# Substitutions in a minibinder against a Hymenobacter response regulator

Target, a Hymenobacter response regulator (possibly one domain of it): MPKLSCIILVDDDSTTNYLNHSLLLRLEAADRLLTATNGQHALDLLHQHQPTTAAPDTLILLDVQMPVMDGYSFVETYAQLPASRHSIIVVTLTTPLPSHNITRLKQHNVAGFVHKPLTTEKVHQLLKTYFSHLEPDC

Starting binder, 81 residues: MQEYIKKILHLLQQAGYEKLKEEFYALYTEWKEAKRKADAGSKKYQKLLKKLNKKVKRVGKKIIKKVRKQGGFEAMIRDIE

Folding the sequences together gives this model.
């Protein structure tokens, strides 16, 4: 399983952030695990993070179904920044999104979607799908 | 209720019950969604939330009983109860 430089967890629910952080820490999924409770907080954290390679090495797990539309604003804002080339954005869901919301997110480089809760199997699948370039399978 | 769930999840983490922790996390996810919709005014989810609150307490008591039999976590259990 590849180890990422950074995983950023963006969710307004601190319990979900704690549980996802605990899972990812146990799986040793990344060198840095960061949590944000809104889109602006996530942008601030990404400003401070320096990419280590030219290839994508950062996973952003983003909840867009927060009470505020900060998740959509985050995606649209970050996609315009050069640093977004180093990140893969996967949106976390509890309920299906309308098709126009899916189209909007994909137009701004959202790579995929995963249903909550995050599990060991889902983490392995995400890393295999989007980050196989970082660590060839042994 | 959310604080109770967090304490149970922390107990499961410290006692090394990873499978039960994943199962309780799934229950928390259901509870959280029901709570969000119930707070938004849905009577359907207000009824579901009441049922999930009972389930959370029932499952939580079973977890506490299981960890108590293992021993070594009495202070954490006291904090929950």
């Amino acid at each position: 399983m590849p180890k990422l430089s950074c995983i950023i967890l963006v969710d307004d629910d601190s319990t979900t952030n704690y549980l996802n952080h605990s899972l990812l820490l146990r799986l040793e999924a990344a060198d840095r695990l960061l949590t944000a409770t809104n889109g602006q907080h996530a942008l601030d954290l990404l400003h401070q993070h320096q990419p280590t390679t030219a290839a994508p090495d950062t996973l952003i797990l983003l909840d867009v179904q927060m009470p505020v539309m900060d998740g959509y604003s985050f995606v649209e804002t970050y996609a315009q920044l050069p640093a977004s080339r180093h990140s893969i954005i996967v949106v976390t869901l509890t309920t299906p999104l309308p098709s126009h919301n899916i189209t909007r997110l994909k137009q701004h480089n959202v790579a995929g979607f995963v249903h909550k809760p995050l599990t060991t199997e889902k983490v392995h699948q995400l890393l295999k799908t989007y980050f196989s370039h970082l660590e060839p399978d042994c | 209720m959310q604080e109770y769930i967090k304490k149970i999840l922390h107990l499961l983490q410290q006692a090394g019950y990873e499978k039960l922790k994943e199962e309780f996390y799934a229950l928390y996810t259901e509870w959280k969604e029901a709570k969000r919709k119930a707070d938004a005014g849905s009577k359907k989810y207000q009824k579901l939330l009441k049922k999930l609150n009972k389930k959370v307490k029932r499952v939580g008591k079973k977890i506490i009983k299981k960890v108590r039999k293992q021993g070594g976590f009495e202070a954490m259990i006291r904090d929950i109860e």

The target site includes a helix carrying Thr15, Tyr18, Leu19, Ser22 and Arg26, loops carrying Asp13, Thr94 and Pro117, and a helix beginning around Thr120. The binder faces it with helix 1 (including positions 2–13) and helix 2 (including positions 18–37).

All structures and binding outcomes here come from computation, not from measurement. Each round alters the baseline, the best binder so far, which stays in place unless a variant surpasses it.

## Round 1: Tyr28Phe, Lys32Gln

Binder Tyr28 hydrogen-bonds to target Asp13 and rests against Thr15; binder Lys32 also contacts Asp13. In a word, the prediction is worse. The variant cannot be placed reliably, perhaps because Asp13 loses both a hydroxyl partner and a nearby positive charge.

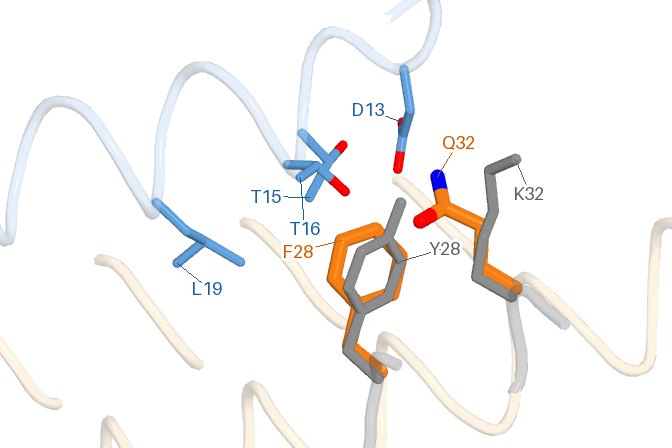
Tyr28Phe and Lys32Gln on the baseline pose near target Asp13 and Thr15, with old side chains gray, new ones orange and target residues blue. Each close-up shows one of several predicted models, with close polar atoms joined by dashes; the text counts only contacts that most of the models share.

## Round 2: Leu9Gln, Tyr25Phe, Lys32Tyr

Binder Leu9 and Tyr25 cover target Leu19, and Tyr25 also meets Pro117 and hydrogen-bonds to Asn20. Lys32 lies against target Asp13. The change hurts predicted binding badly. No dependable pose emerges; lost packing, hydrogen bonding or charge could each contribute.

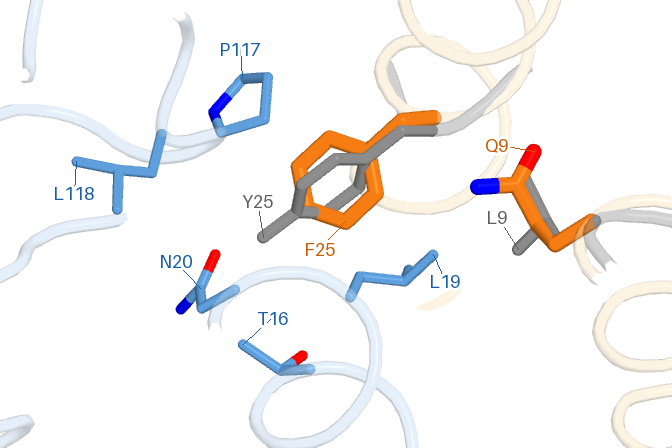
Tyr25Phe and Leu9Gln on the baseline pose near target Leu19, Asn20 and Pro117.

## Round 3: Gln13Ala, Glu33His

Binder Gln13 hydrogen-bonds to target Ser22, and Glu33 to target Thr94. Introduced together, the substitutions are about neutral for predicted binding. Ala13 makes no lasting contact, while His33 leans on target Thr94 and Thr95. Either the original bonds matter little or new packing compensates.

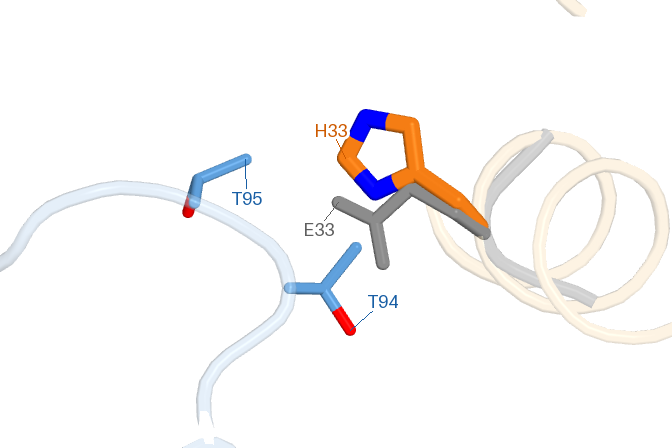
Glu33His beside target Thr94 and Thr95.

## Round 4: Gln2Lys, Glu33Thr

Binder Gln2 hydrogen-bonds to target Asp13 and Thr15, and Glu33 to target Thr94. After these substitutions, computed affinity is about the same. Lys2 forms a salt bridge with Asp13, and Thr33 only grazes its neighbors. Position 33 again appears tolerant.

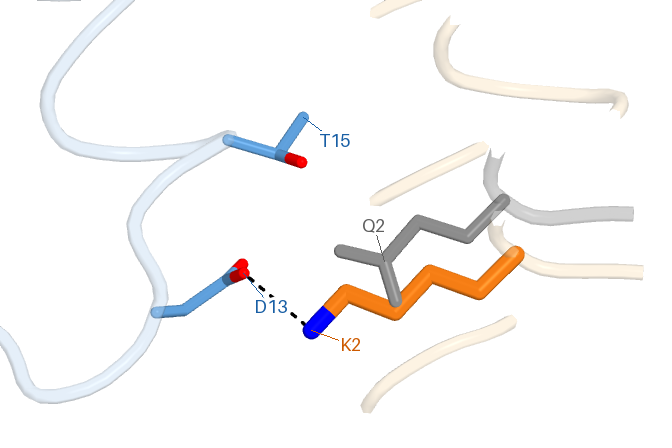
Gln2Lys beside target Asp13 and Thr15.

## Round 5: Leu9Arg, Lys32Tyr

Binder Leu9 contacts target Leu19, and Lys32 contacts target Asp13. According to the model, this pair likely diminishes binding greatly. The pose becomes uncertain. Round 2 shares Lys32Tyr, which casts suspicion on it, but both rounds also alter position 9.

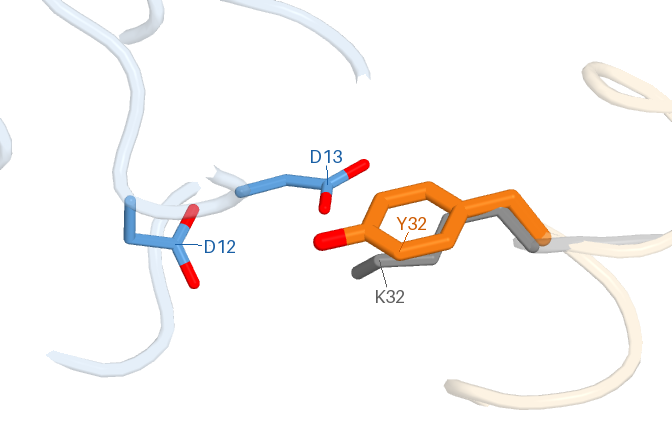
Lys32Tyr on the baseline pose near target Asp12 and Asp13.

## Round 6: Gln13Glu, Glu18Phe, Glu22Gln

Binder Gln13 bonds to target Ser22. Glu18 and Glu22 form salt bridges with target Arg26, and Glu22 also hydrogen-bonds to Thr120. The substitutions yield a binder predicted to roughly equal the baseline. Glu13 keeps the Ser22 bond, Phe18 lies against Arg26, and Gln22 reaches target Thr119 and the Leu118 backbone. The salt bridges seem replaceable.

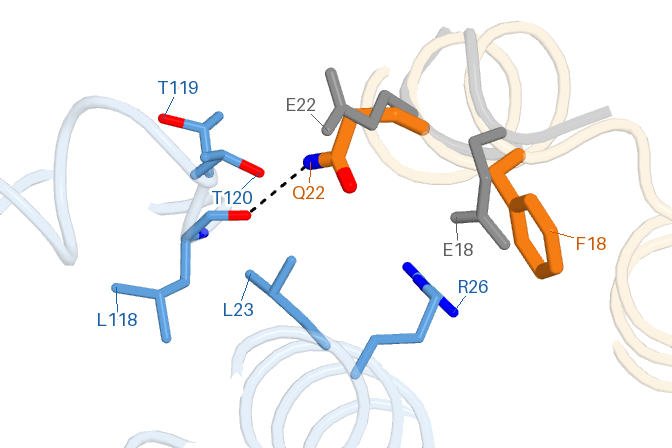
Glu22Gln and Glu18Phe among target Arg26, Leu118 and Thr119.

## Round 7: Glu18Thr, Tyr28Phe, Glu33Asp

Binder Glu18, Tyr28 and Glu33 engage target Arg26, Asp13 and Thr94, respectively. The predicted verdict is much worse, and no arrangement is convincing. Since positions 18 and 33 have tolerated other changes, the missing Tyr28 hydroxyl is the leading suspect.

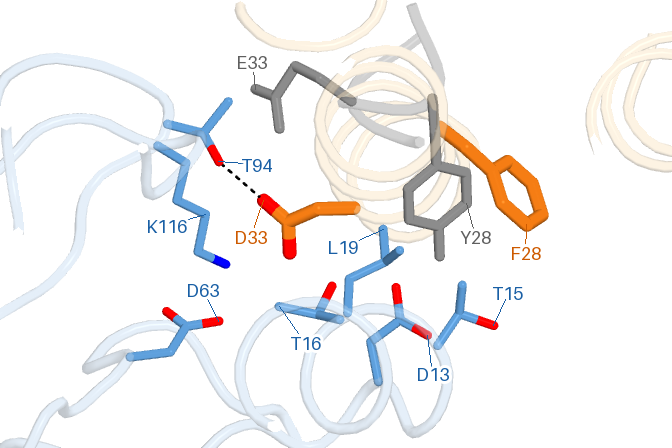
Tyr28Phe and Glu33Asp with target Asp13, Thr15 and Thr94.

## Round 8: Glu18Asn, Glu22Lys, Lys32Leu

Both binder glutamates pair with target Arg26, while Lys32 adjoins target Asp13. The change severely hurts modelled binding, leaving the pose unresolved. Lys22 might repel Arg26, and Leu32 offers the acidic Asp13 no countercharge.

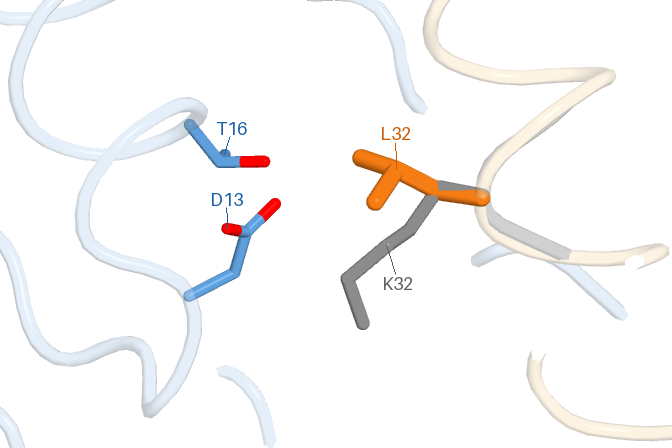
Lys32Leu on the baseline pose near target Asp13 and Thr16.

## Round 9: Glu22Gly, Tyr25Ser

Binder Glu22 links target Arg26 and Thr120; Tyr25 spans target Leu19, Asn20 and Pro117. Introduced into the baseline, the pair is a major setback for predicted binding. No clear docking remains. Serine probably leaves hydrophobic surface uncovered, and glycine may destabilize helix 2.

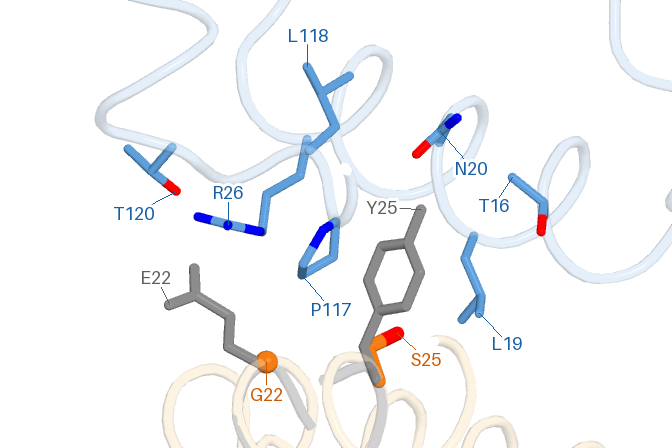
Tyr25Ser and Glu22Gly on the baseline pose near target Leu19, Arg26 and Pro117.

## Round 10: Glu18Asn, Tyr25Ile

Binder Glu18 pairs with target Arg26, and Tyr25 lies across target Leu19 and Pro117. After the substitutions, expected affinity is lower, and placement is unreliable. Isoleucine is hydrophobic but lacks tyrosine's reach and hydroxyl, which may matter here; Asn18 could also contribute.

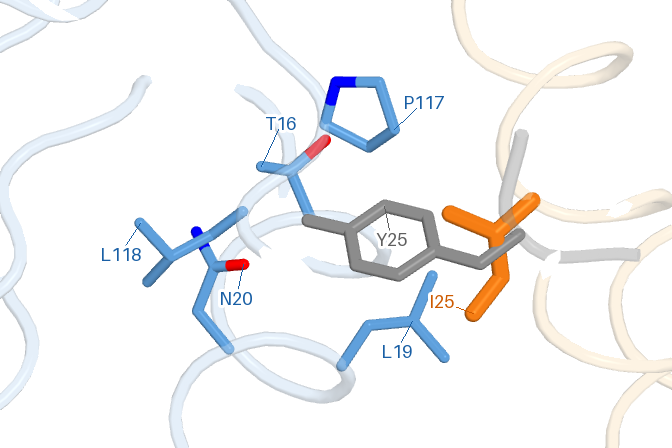
Tyr25Ile among target Leu19, Asn20 and Pro117.

## Round 11: Glu18Gln, Tyr28Phe

Binder Glu18 makes a salt bridge to target Arg26, and Tyr28 a hydrogen bond to target Asp13. From what the model says, binding likely falls sharply. Despite near-identical side-chain shapes, the variant finds no trustworthy pose, again suggesting that the hydroxyl matters.

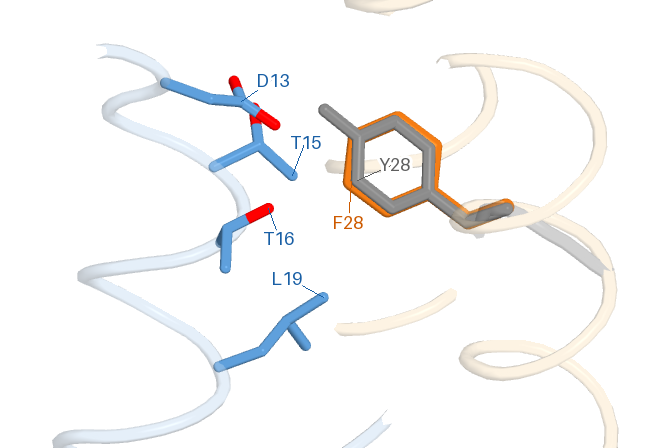
Tyr28Phe on the baseline pose near target Asp13 and Thr15.

## Round 12: Tyr28Glu, Lys32Arg

Binder Tyr28 and Lys32 both contact target Asp13. Applied together, these substitutions yield a far looser predicted binder, with no settled position. Arginine preserves the positive charge, so the likelier problem is swapping the ring for an acid beside Asp13.

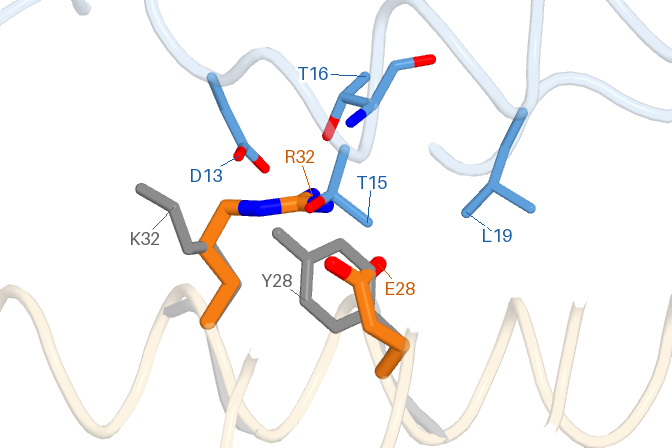
Tyr28Glu and Lys32Arg on the baseline pose near target Asp13 and Thr15.

## Round 13: Tyr28Met, Lys32Ser

Binder Tyr28 touches target Thr15 and, like Lys32, Asp13. Summed up briefly, the prediction is far worse. The complex is poorly defined, plausibly because methionine cannot donate a hydrogen bond and serine is short and uncharged.

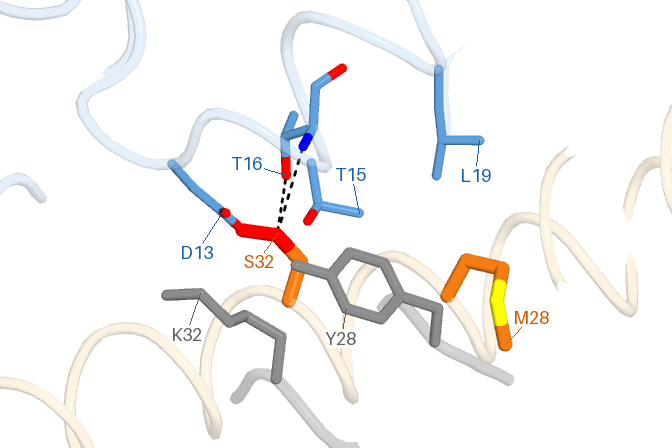
Tyr28Met and Lys32Ser near target Asp13 and Thr15.

## Round 14: His10Lys, Tyr28Ala

Binder His10 only brushes target Tyr18, whereas Tyr28 engages target Asp13 and Thr15. The change hurts computed binding greatly, and no credible pose results. Losing both ring and hydroxyl at position 28 is the likelier cause.

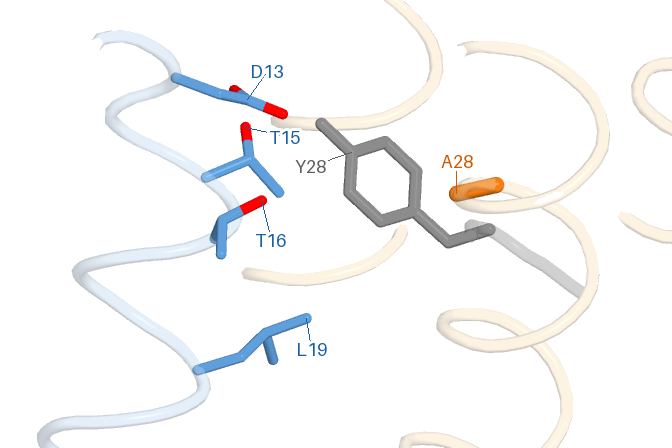
Tyr28Ala near target Asp13 and Thr15.

## Round 15: Leu9Glu, Lys37Arg

Binder Leu9 sits against target Leu19, and Lys37 skims target Thr95. Introduced together, the substitutions improve predicted binding, and both enter the baseline.

Glu9 retains the Leu19 contact and adds a hydrogen bond to target Ser22, a possible source of the gain. Arg37 remains marginal. Elsewhere, binder Lys6 gains contact with target Tyr18 and Glu22 bonds to the target Thr120 backbone, while Gln2 releases Asp13.

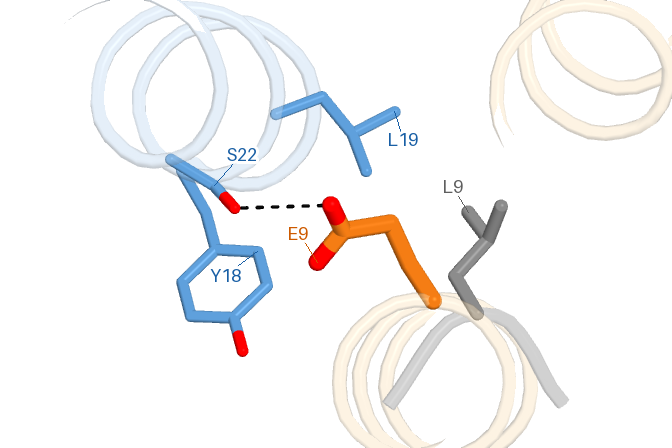
Leu9Glu beside target Tyr18, Leu19 and Ser22.

## Round 16: Lys6Glu, Glu33Asp

Binder Lys6 lies along target Thr15 and Tyr18; Glu33 now hardly reaches target Thr94 and Thr95. After the substitutions, predicted affinity is lower. Yet Glu6 keeps its packing and hydrogen-bonds to Thr15, Asp33 contacts Thr94, and binder Gln2 regains target Asp13. These contacts do not explain the decline.

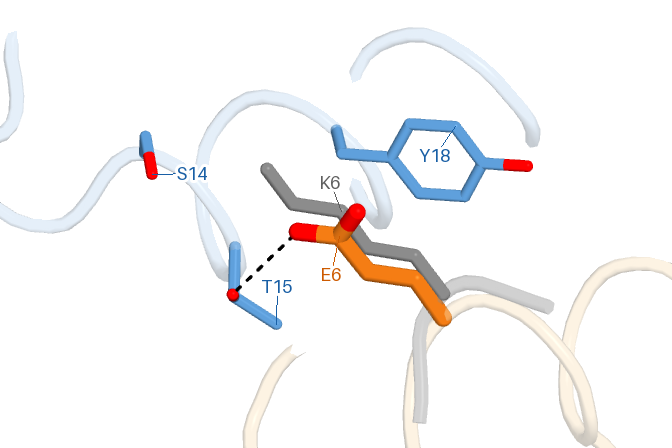
Lys6Glu beside target Thr15 and Tyr18.

## Round 17: His10Phe, Lys21Tyr

Binder His10 grazes target Tyr18, and Lys21 now sits near the similarly charged target Arg26. The model indicates that this pair likely enhances binding greatly, and both are carried forward.

The pose shifts. Phe10 settles against target Tyr18 and Ser22, and Tyr21 against target Pro117. Binder Gln13 trades target Ser22 for Leu23 and the Leu19 backbone, while Glu18 loses its Arg26 salt bridge and meets target Thr119. Added aromatic packing and relieved repulsion probably help, though neither substitution is tested alone.

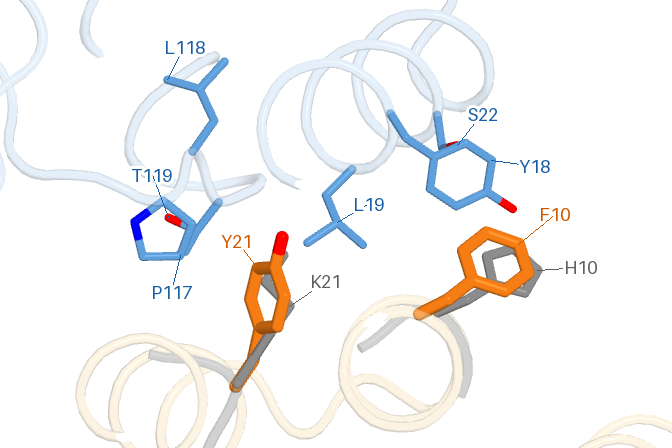
Lys21Tyr and His10Phe near target Tyr18, Ser22 and Pro117, with the old binder laid onto the new pose.

## Round 18: Glu9Leu, Thr29Glu, Ile64Leu

Binder Glu9 contacts target Leu19 and Thr29 contacts target Thr94; Ile64, in helix 3, has no steady target partner. Applied together, the substitutions yield a tighter predicted binder, and all are kept.

Leu9 rests on Leu19, Glu29 keeps Thr94 but approaches the negative target Asp13, and Leu64 stays off the interface. Binder Gln14 gains a hydrogen bond to target Arg26. Leucine may suit the shifted pose better, but the cause is not isolated.

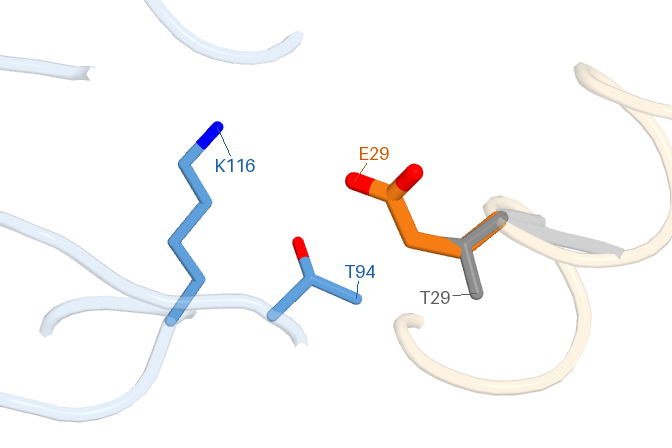
Thr29Glu beside target Thr94 and Lys116.

## The final design

The round 18 design is the best overall: MQEYIKKILFLLQQAGYEKLYEEFYALYEEWKEAKRRADAGSKKYQKLLKKLNKKVKRVGKKILKKVRKQGGFEAMIRDIE

It carries His10Phe, Lys21Tyr, Thr29Glu, Lys37Arg and Ile64Leu, with Leu9 restored. It is predicted to bind far better than the start, through a confidently modelled interface.

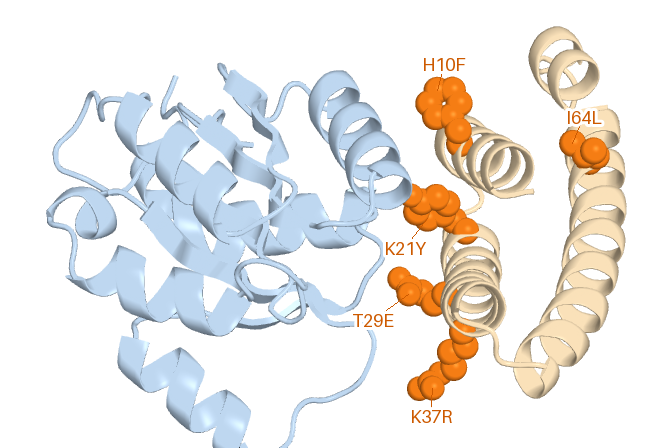
The final complex, with the target pale blue, the binder pale orange and side chains that differ from the start as orange spheres.

## What this target wants

The predictions favor keeping binder Tyr28, which hydrogen-bonds to target Asp13, and Lys32, which finally forms a salt bridge with it. They also favor Tyr25, whose ring ends up against target Lys116 and Pro117 with its hydroxyl bonded to Thr16. Every variant altering these positions fares worse, although each includes another substitution.

Aromatic residues at binder positions 10 and 21 are favored as a pair, covering target Tyr18 and Pro117. Position 9 accepts leucine or glutamate against target Leu19. In the starting pose, positions 2, 13 and 33 appear flexible, and the Arg26 salt bridges can give way to other contacts.

The predictions discourage shrinking either original interface tyrosine or removing its hydroxyl, neutralizing position 32, and, more tentatively, placing positive charge near target Arg26.